The target is the bacterial regulatory protein TetR.

Target sequence: MGRRRQFDVDEALDAALRTFWEHGFEASSMHTLCEAMQLQPGSVYAAFGPKRDLFTAALRRYTETVSADAVRRITAPASGVQGLRDYFDHLIDAMVDGDRRWGCLITNSLVEFAARDPELSGMVGLHLANLRAAFEAALTRAAAAGELRPGAGAASADLLVAVVQGMNVLAKSRPGRERLRAVADSALAGLVAEPATASSAT

Starting minibinder sequence: SDAALENQAQTFKFALKANLEVLDPKSPEGKAIREFKKKVEKAGSAKDIAKISLELDKFFKEQGFTSNLRAFFPDEVEEVLASQ

Modelled complex:
């Protein structure tokens, strides 16, 4: 692919995405955005339009990269439980050592724009729906393989979505790896069968 | 295999159901999901499911949404795109 030319545009959009992710829409001035993007204001307007359109482009970039990667990690392992563990391991690493210390750009944007933005509400809703569906698929496979406690199944996907949103908020307080791990472990312990419990649980 | 097709169809149905619960059912997006559910019921292969996901993602993008349903079928989507 034409990486060098796409790199300039994609690199600029990624810089804007990270600025919005860290600071939010309102607090990210065009001056700050242009500095982060290493572009003059005229070039930003020509390529992306006004700040609101740049923000929409950043949200789409986020869903096509970060959100898509979450779905792939959850659903790729043959073992549903392994998919859940792989996802939370990655999420915790990104929260401690990466950009997820700023939480989730989609969820942050919902909080900032909650009152009046049908396009944003739609994008957030679809993002959360896909995350829930990925968890439902992993949990369905795990149940079929006898890997879950009695009463756990695809319906537990809503619990995991809620846990992830709570972790997104916690990450902003910089709680450290151990605290984030404890939350994820506690959530999974409530769902995943123990070896002795699995044989007697029905 | 038939087991792989069944798993992917179930995963896609979870995604379509979840998306429909969020969208206005009278909107173009809600109507499209209902139409594409019928296509899923007629799918004969995992490759068919991937094609359906690509078509629906394209429709949503044209409406200003990013559904990203193709993310559920990365290998199959790669195969479909490579054959074009």
């Amino acid at each position: 692919m034409g990486r060098r030319r796409q790199f300039d545009v994609d690199e600029a959009l990624d810089a804007a995405l990270r600025t919005f992710w860290e600071h939010g829409f309102e607090a990210s001035s065009m001056h700050t955005l242009c500095e982060a993007m290493q572009l003059q204001p005229g070039s930003v307007y020509a390529a992306f339009g006004p700040k609101r359109d740049l923000f929409t482009a950043a949200l789409r970039r986020y869903t096509e990269t970060v959100s898509a990667d979450a779905v792939r990690r959850i659903t790729a392992p043959a073992s549903g439980v392994q998919g859940l563990r792989d996802y939370f391991d990655h999420l915790i690493d990104a929260m401690v050592d990466g950009d997820r210390r700023w939480g989730c750009l989609i969820t942050n944007s919902l909080v900032e724009f909650a009152a009046r933005d049908p396009e944003l509400s739609g994008m957030v809703g679809l993002h959360l729906a896909n995350l829930r569906a990925a968890f439902e698929a992993a949990l369905t496979r795990a149940a079929a393989a006898g890997e879950l406690r009695p009463g756990a199944g695809a319906a537990s996907a809503d619990l995991l979505v809620a846990v992830v949103q709570g972790m997104n908020v916690l990450a902003k307080s910089r709680p450290g790896r151990e605290r984030l791990r404890a939350v994820a472990d506690s959530a999974l312990a409530g769902l995943v069968a123990e070896p002795a419990t699995a044989s007697s649980a029905t | 295999s038939d087991a792989a097709l069944e798993n992917q169809a179930q995963t896609f149905k979870f995604a379509l159901k979840a998306n429909l619960e969020v969208l206005d059912p009278k909107s173009p997006e809600g109507k499209a999901i209902r139409e594409f559910k019928k296509k899923v019921e007629k799918a004969g292969s995992a490759k068919d499911i991937a094609k359906i996901s690509l078509e629906l993602d394209k429709f949503f993008k044209e409406q200003g949404f990013t559904s990203n349903l193709r993310a559920f079928f990365p290998d199959e989507v790669e195969e479909v795109l490579a054959s074009q």

All structures and binding effects described here are predicted by computation, and none has been measured.

The first variant carries N19S, in the binder's first helix, and the result is a large predicted loss. In the starting design, N19 rests against target L126 and forms a hydrogen bond with target N130. With serine, the model cannot place the binder reliably. Serine is also polar, but it may be too short to reach the same partners. The starting design remains the template, the best design so far and the basis for the next substitution.

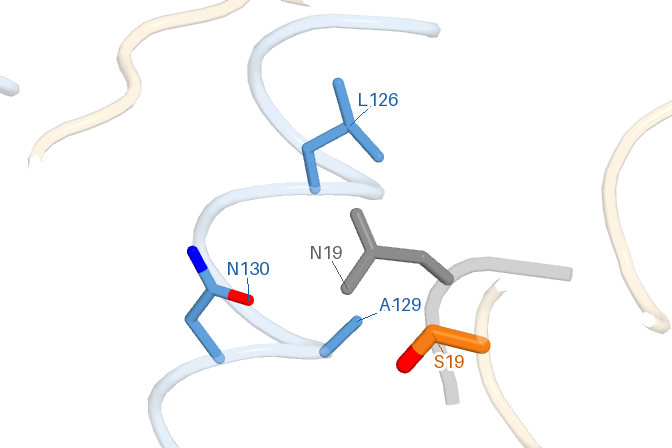
N19S is overlaid on the earlier design's pose, with the old side chain in gray, the new one in orange and target L126, A129 and N130 in blue. Only one of the repeated predictions is pictured each time, with dashes for its possible hydrogen bonds; the text counts only contacts that most of the models share.

The loop substitution L69M ranks far better than the template. L69 only grazes target N130, and methionine makes no consistent contact with the target, so the effect is probably indirect. Elsewhere, binder N7 gains hydrogen bonds to the backbone of target T75 and P77 and settles against target R141. Binder F65, S67 and F72 lose their contacts with target L126, N130 and A133, respectively. The flexible methionine may let the loop adjust in a way that seats the first helix better. L69M is carried forward in the new template.

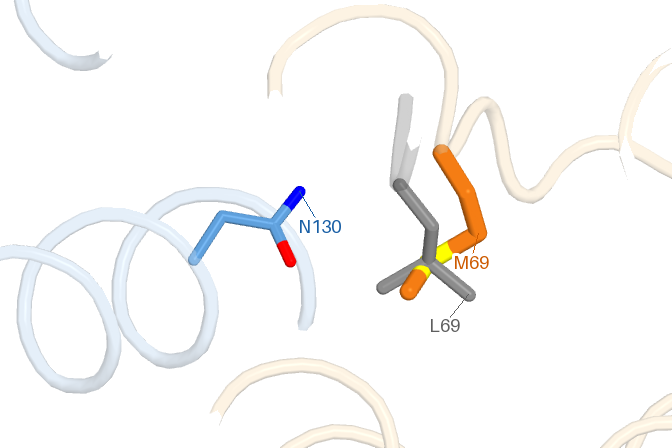
L69M is shown with target N130.

With N68G, one position earlier, the binder is less likely to bind, by the model. N68 lightly touches target E64 and N130, whereas glycine brushes only N130. Binder T11 and F72 gain some packing, but the hydrogen bonds from binder N7 and T11 to the target's T75 region disappear. Glycine may loosen a loop that helps position the binder. The template keeps N68.

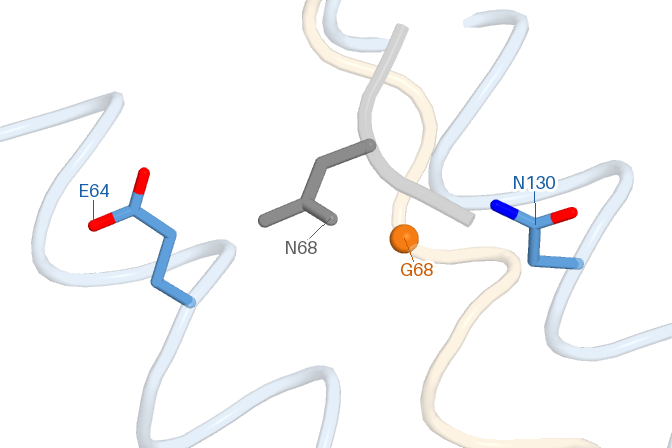
N68G is shown with target E64 and N130.

S67M, in the same binder loop, leaves the ranking essentially unchanged. Serine has only a glancing contact with target L126, while methionine lies against it and makes a backbone hydrogen bond to target N130. The binder also shifts, gaining contacts through its N68 and F72 but losing those between its N7 and target T75, P77 and R141. These changes plausibly cancel, and the substitution is not retained.

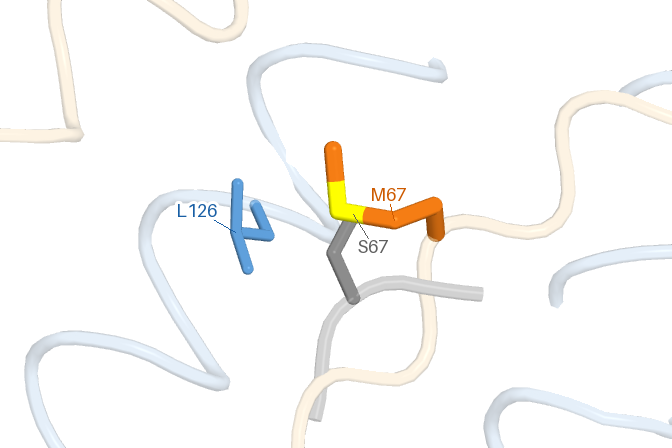
S67M is shown beside target L126.

In the first helix, T11I brings a large predicted loss. In the template, T11 hydrogen-bonds to target T75 and fits against target A134 and A137. Isoleucine is larger, has no hydroxyl, and only skims target T75, A137 and R141. The binder moves, gaining loop contacts while its N7 loses hold. The site seems to suit a small polar side chain, although this variant cannot separate size from hydrogen bonding. T11 stays.

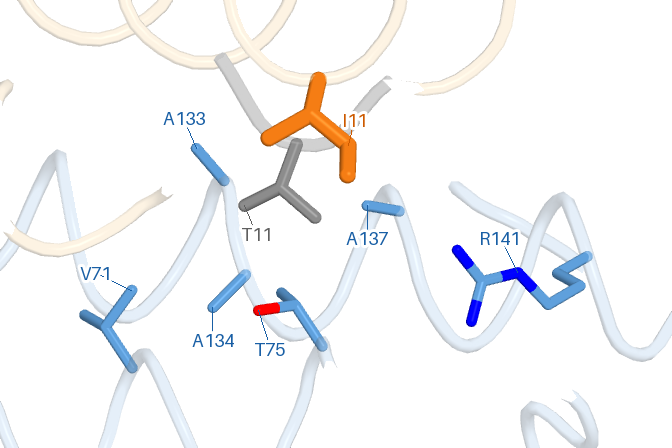
T11I is shown among target V71, T75, A133, A134, A137 and R141.

The A18V variant, further along that helix, ranks far worse. Alanine sits against target A129, and valine extends the contact to target R132 and A133. Binder K17 gains a salt bridge with target E136, but binder T11 loses its hydrogen bond to target T75. Touching more of the target need not help: the branched valine may crowd a closely fitting surface, and it is also less favorable in a helix than alanine. The template keeps A18.

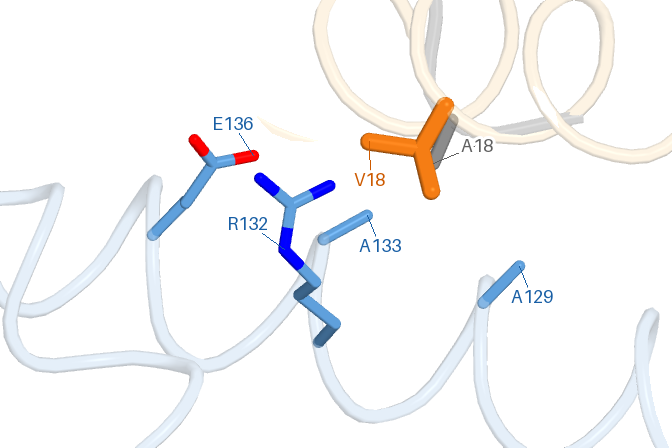
A18V is shown with target A129, R132, A133 and E136.

The loop substitution T66N is about neutral in the prediction. Threonine makes marginal contact with target R60 and L126, and asparagine is similarly peripheral, near target R60 and M123. Binder T11 loses its packing with target A134 at no evident cost. Neither polar side chain appears to contribute much here, and the template is unchanged.

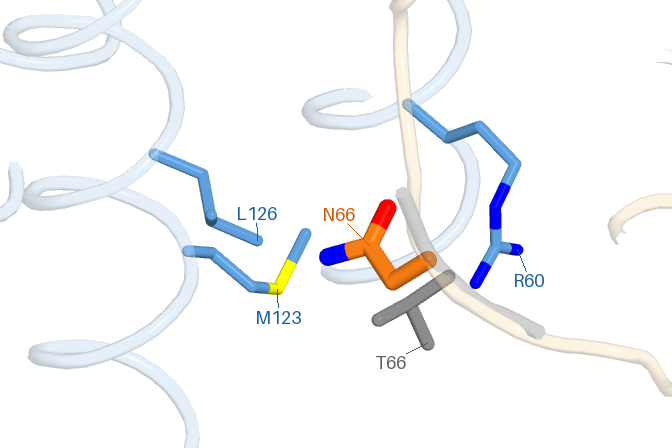
T66N is shown with target R60, M123 and L126.

N19L makes the design far less likely to bind, by the model. The template's N19 meets target L126 and hydrogen-bonds to target N130, whereas the variant has no dependable binding pose. Leucine is close to asparagine in size but cannot form that side-chain bond. Taken with N19S, this suggests that the position needs both reach and a polar group. N19 is retained.

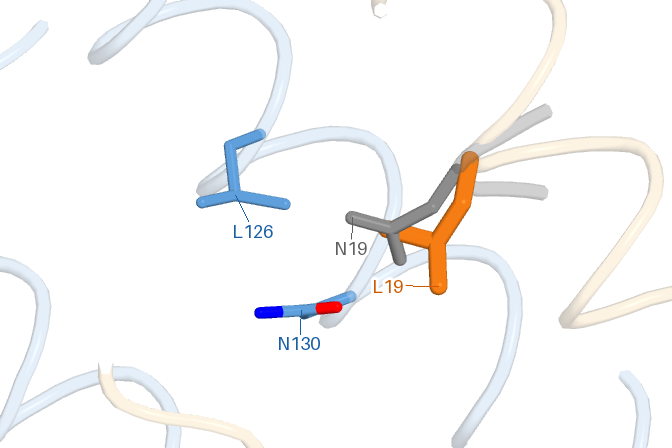
N19L is shown with target L126 and N130.

Back in the loop, N68L gives a predicted loss. Leucine replaces asparagine's faint contacts with target E64 and N130 by packing against target T63 and L126. As with glycine, however, binder N7 and T11 lose their hydrogen bonds around target T75. Since removing the side chain and making it hydrophobic have similar effects, asparagine may support a loop geometry that keeps the first helix in place. The variant is set aside.

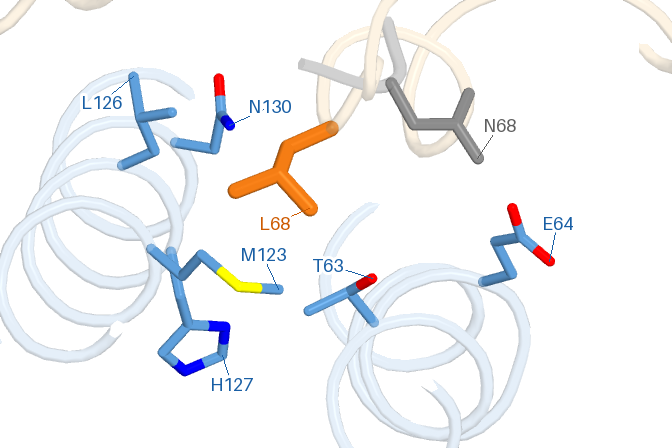
N68L is shown among target T63, E64, M123, L126, H127 and N130.

F72D, later in the loop, ranks far worse than the template. The phenylalanine ring lies against target V71 and N130. With aspartate the pose changes, and the residue instead meets target F25 and R52, hydrogen-bonding to the R52 backbone. A short, charged side chain is costly to bury and probably cannot replace the ring against the hydrophobic valine. The template keeps F72.

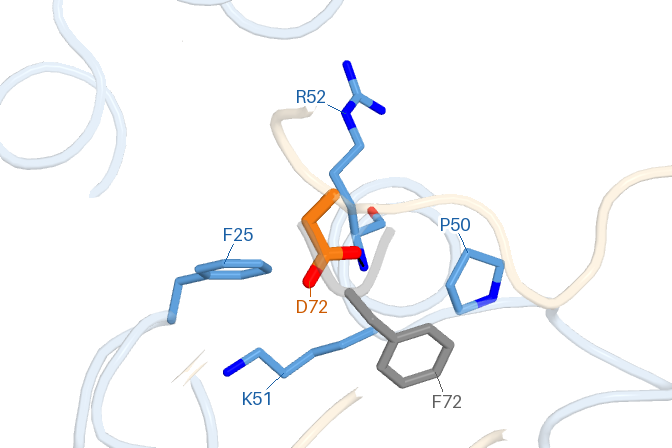
F72D is shown with target F25, P50, K51 and R52, with the old binder overlaid on the new pose.

Q8F, near the start of the first helix, ranks level with the template. Glutamine contacts target T75, and phenylalanine spreads across target R72, T75 and A76. The broader contact brings no predicted benefit, for reasons the contacts alone do not reveal. Q8 is kept.

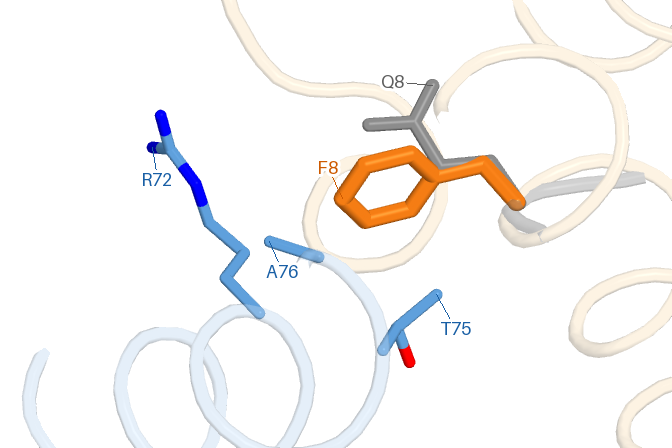
Q8F is shown with target R72, T75 and A76.

For F14L, the model finds the binder less likely to bind. F14 projects from the first helix across target A133, E136, A137 and T140, while leucine reaches only E136 and A137. Binder F72 picks up target A133 and A134, but binder N7 and T11 lose their hydrogen bonds around target T75. Hydrophobicity alone seems insufficient to replace the broad ring, and the template stands.

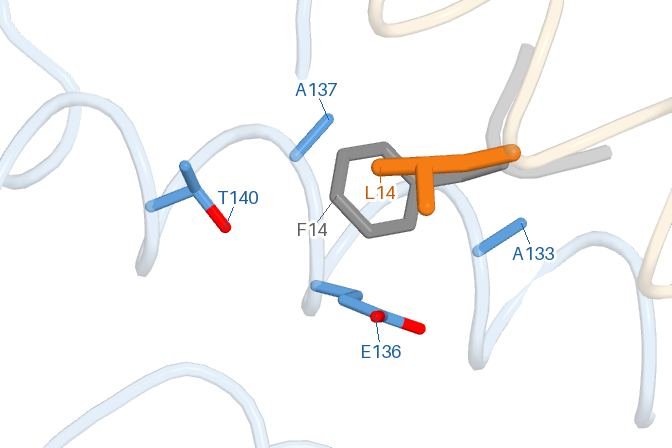
F14L is shown with target A133, E136, A137 and T140.

At the same position, F14N produces a large predicted loss. Of the target patch covered by phenylalanine, asparagine keeps only A133. Being both smaller and polar, it presumably gives up the nonpolar coverage that leucine partly preserves, which fits the greater loss. F14 remains.

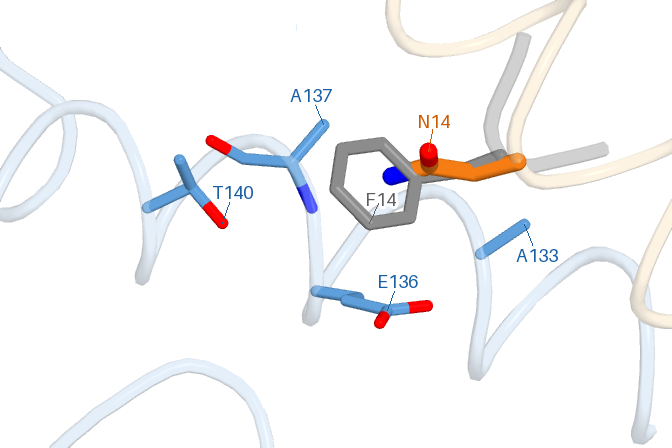
F14N is shown with target A133, E136, A137 and T140.

E79R, in the binder's fourth helix, yields a large predicted gain. Neither glutamate nor arginine makes a lasting target contact there. Elsewhere, binder Q8 and Q10 gain hydrogen bonds to target T75 and R141, respectively, and binder T66 meets target M123. Binder T11 loses its bond to target T75, while binder N19 and V22 lose their respective packing with target L126 and G125. The charge reversal might alter long-range electrostatics or the binder's own fold, but the contacts do not establish a cause. E79R joins L69M in the template.

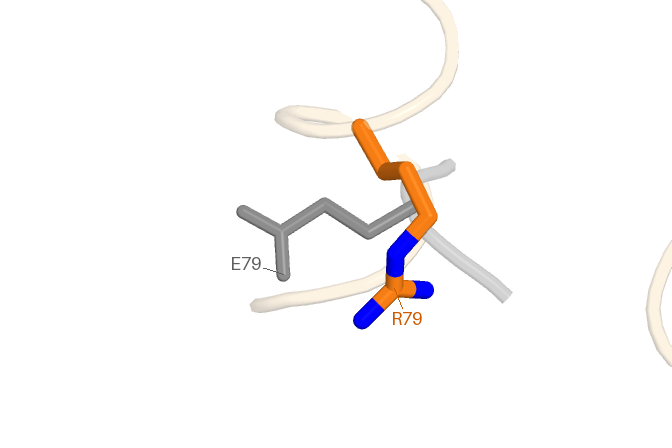
E79R is shown with no target residue near enough to be drawn.

Made on this template, F14H ranks far worse. Histidine retains phenylalanine's contacts with target A133, E136 and A137 and adds a hydrogen bond to E136, but it no longer reaches target T140. Binder T11, N19 and V22 recover their earlier contacts, while binder Q8 parts from target T75 and binder Q10 from target A137. The new bond apparently cannot compensate for a smaller, more polar ring over the target's alanines. The substitution is not kept.

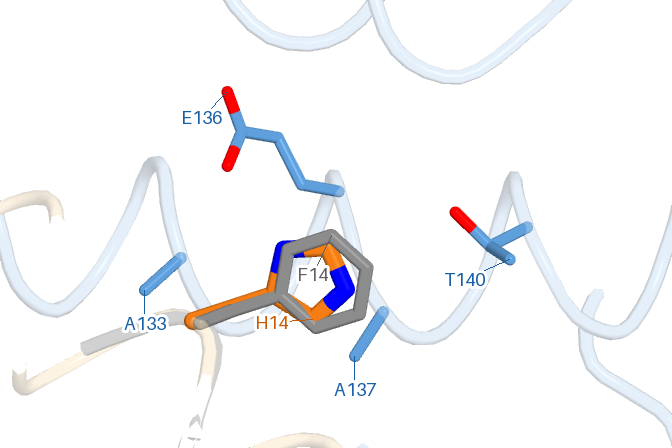
F14H is shown with target A133, E136, A137 and T140.

The best design overall combines L69M and E79R. It ranks far better than the starting design, and its interface is predicted with confidence.

Final sequence: SDAALENQAQTFKFALKANLEVLDPKSPEGKAIREFKKKVEKAGSAKDIAKISLELDKFFKEQGFTSNMRAFFPDEVERVLASQ

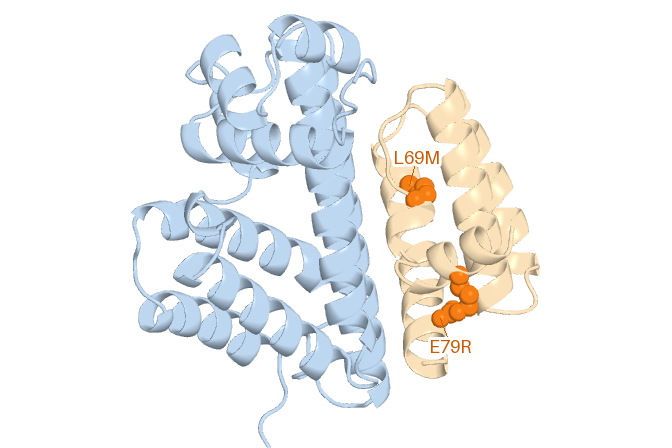
The final complex is shown with the target in pale blue, the binder in pale orange and the side chains changed by L69M and E79R as orange spheres.

Against TetR, the predictions favor a binder helix lying closely along the target surface from L126 to R141. On that helix they prefer a large nonpolar ring at position 14, where leucine, asparagine and histidine all rank worse. They also prefer asparagine at 19 to hydrogen-bond with target N130, and compact residues at 11 and 18, where isoleucine and valine bring large predicted losses. Polar contacts complete this face in the final model: binder N7, Q8 and Q10 bond around target T75, P77 and R141, and binder E21 pairs with target R132.

In the binder loop, the predictions favor phenylalanine over aspartate at 72, against target V71, and asparagine over glycine or leucine at 68. Just beyond it, binder D75 forms a modelled salt bridge with target R72, though no variant tests its importance. Binder positions 8, 66 and 67 tolerate the substitutions tried without benefiting, so added contact alone is a poor guide. The predictions favor preserving the size and polarity of the central interface residues while placing methionine at 69 and arginine at 79, where neither holds the target directly.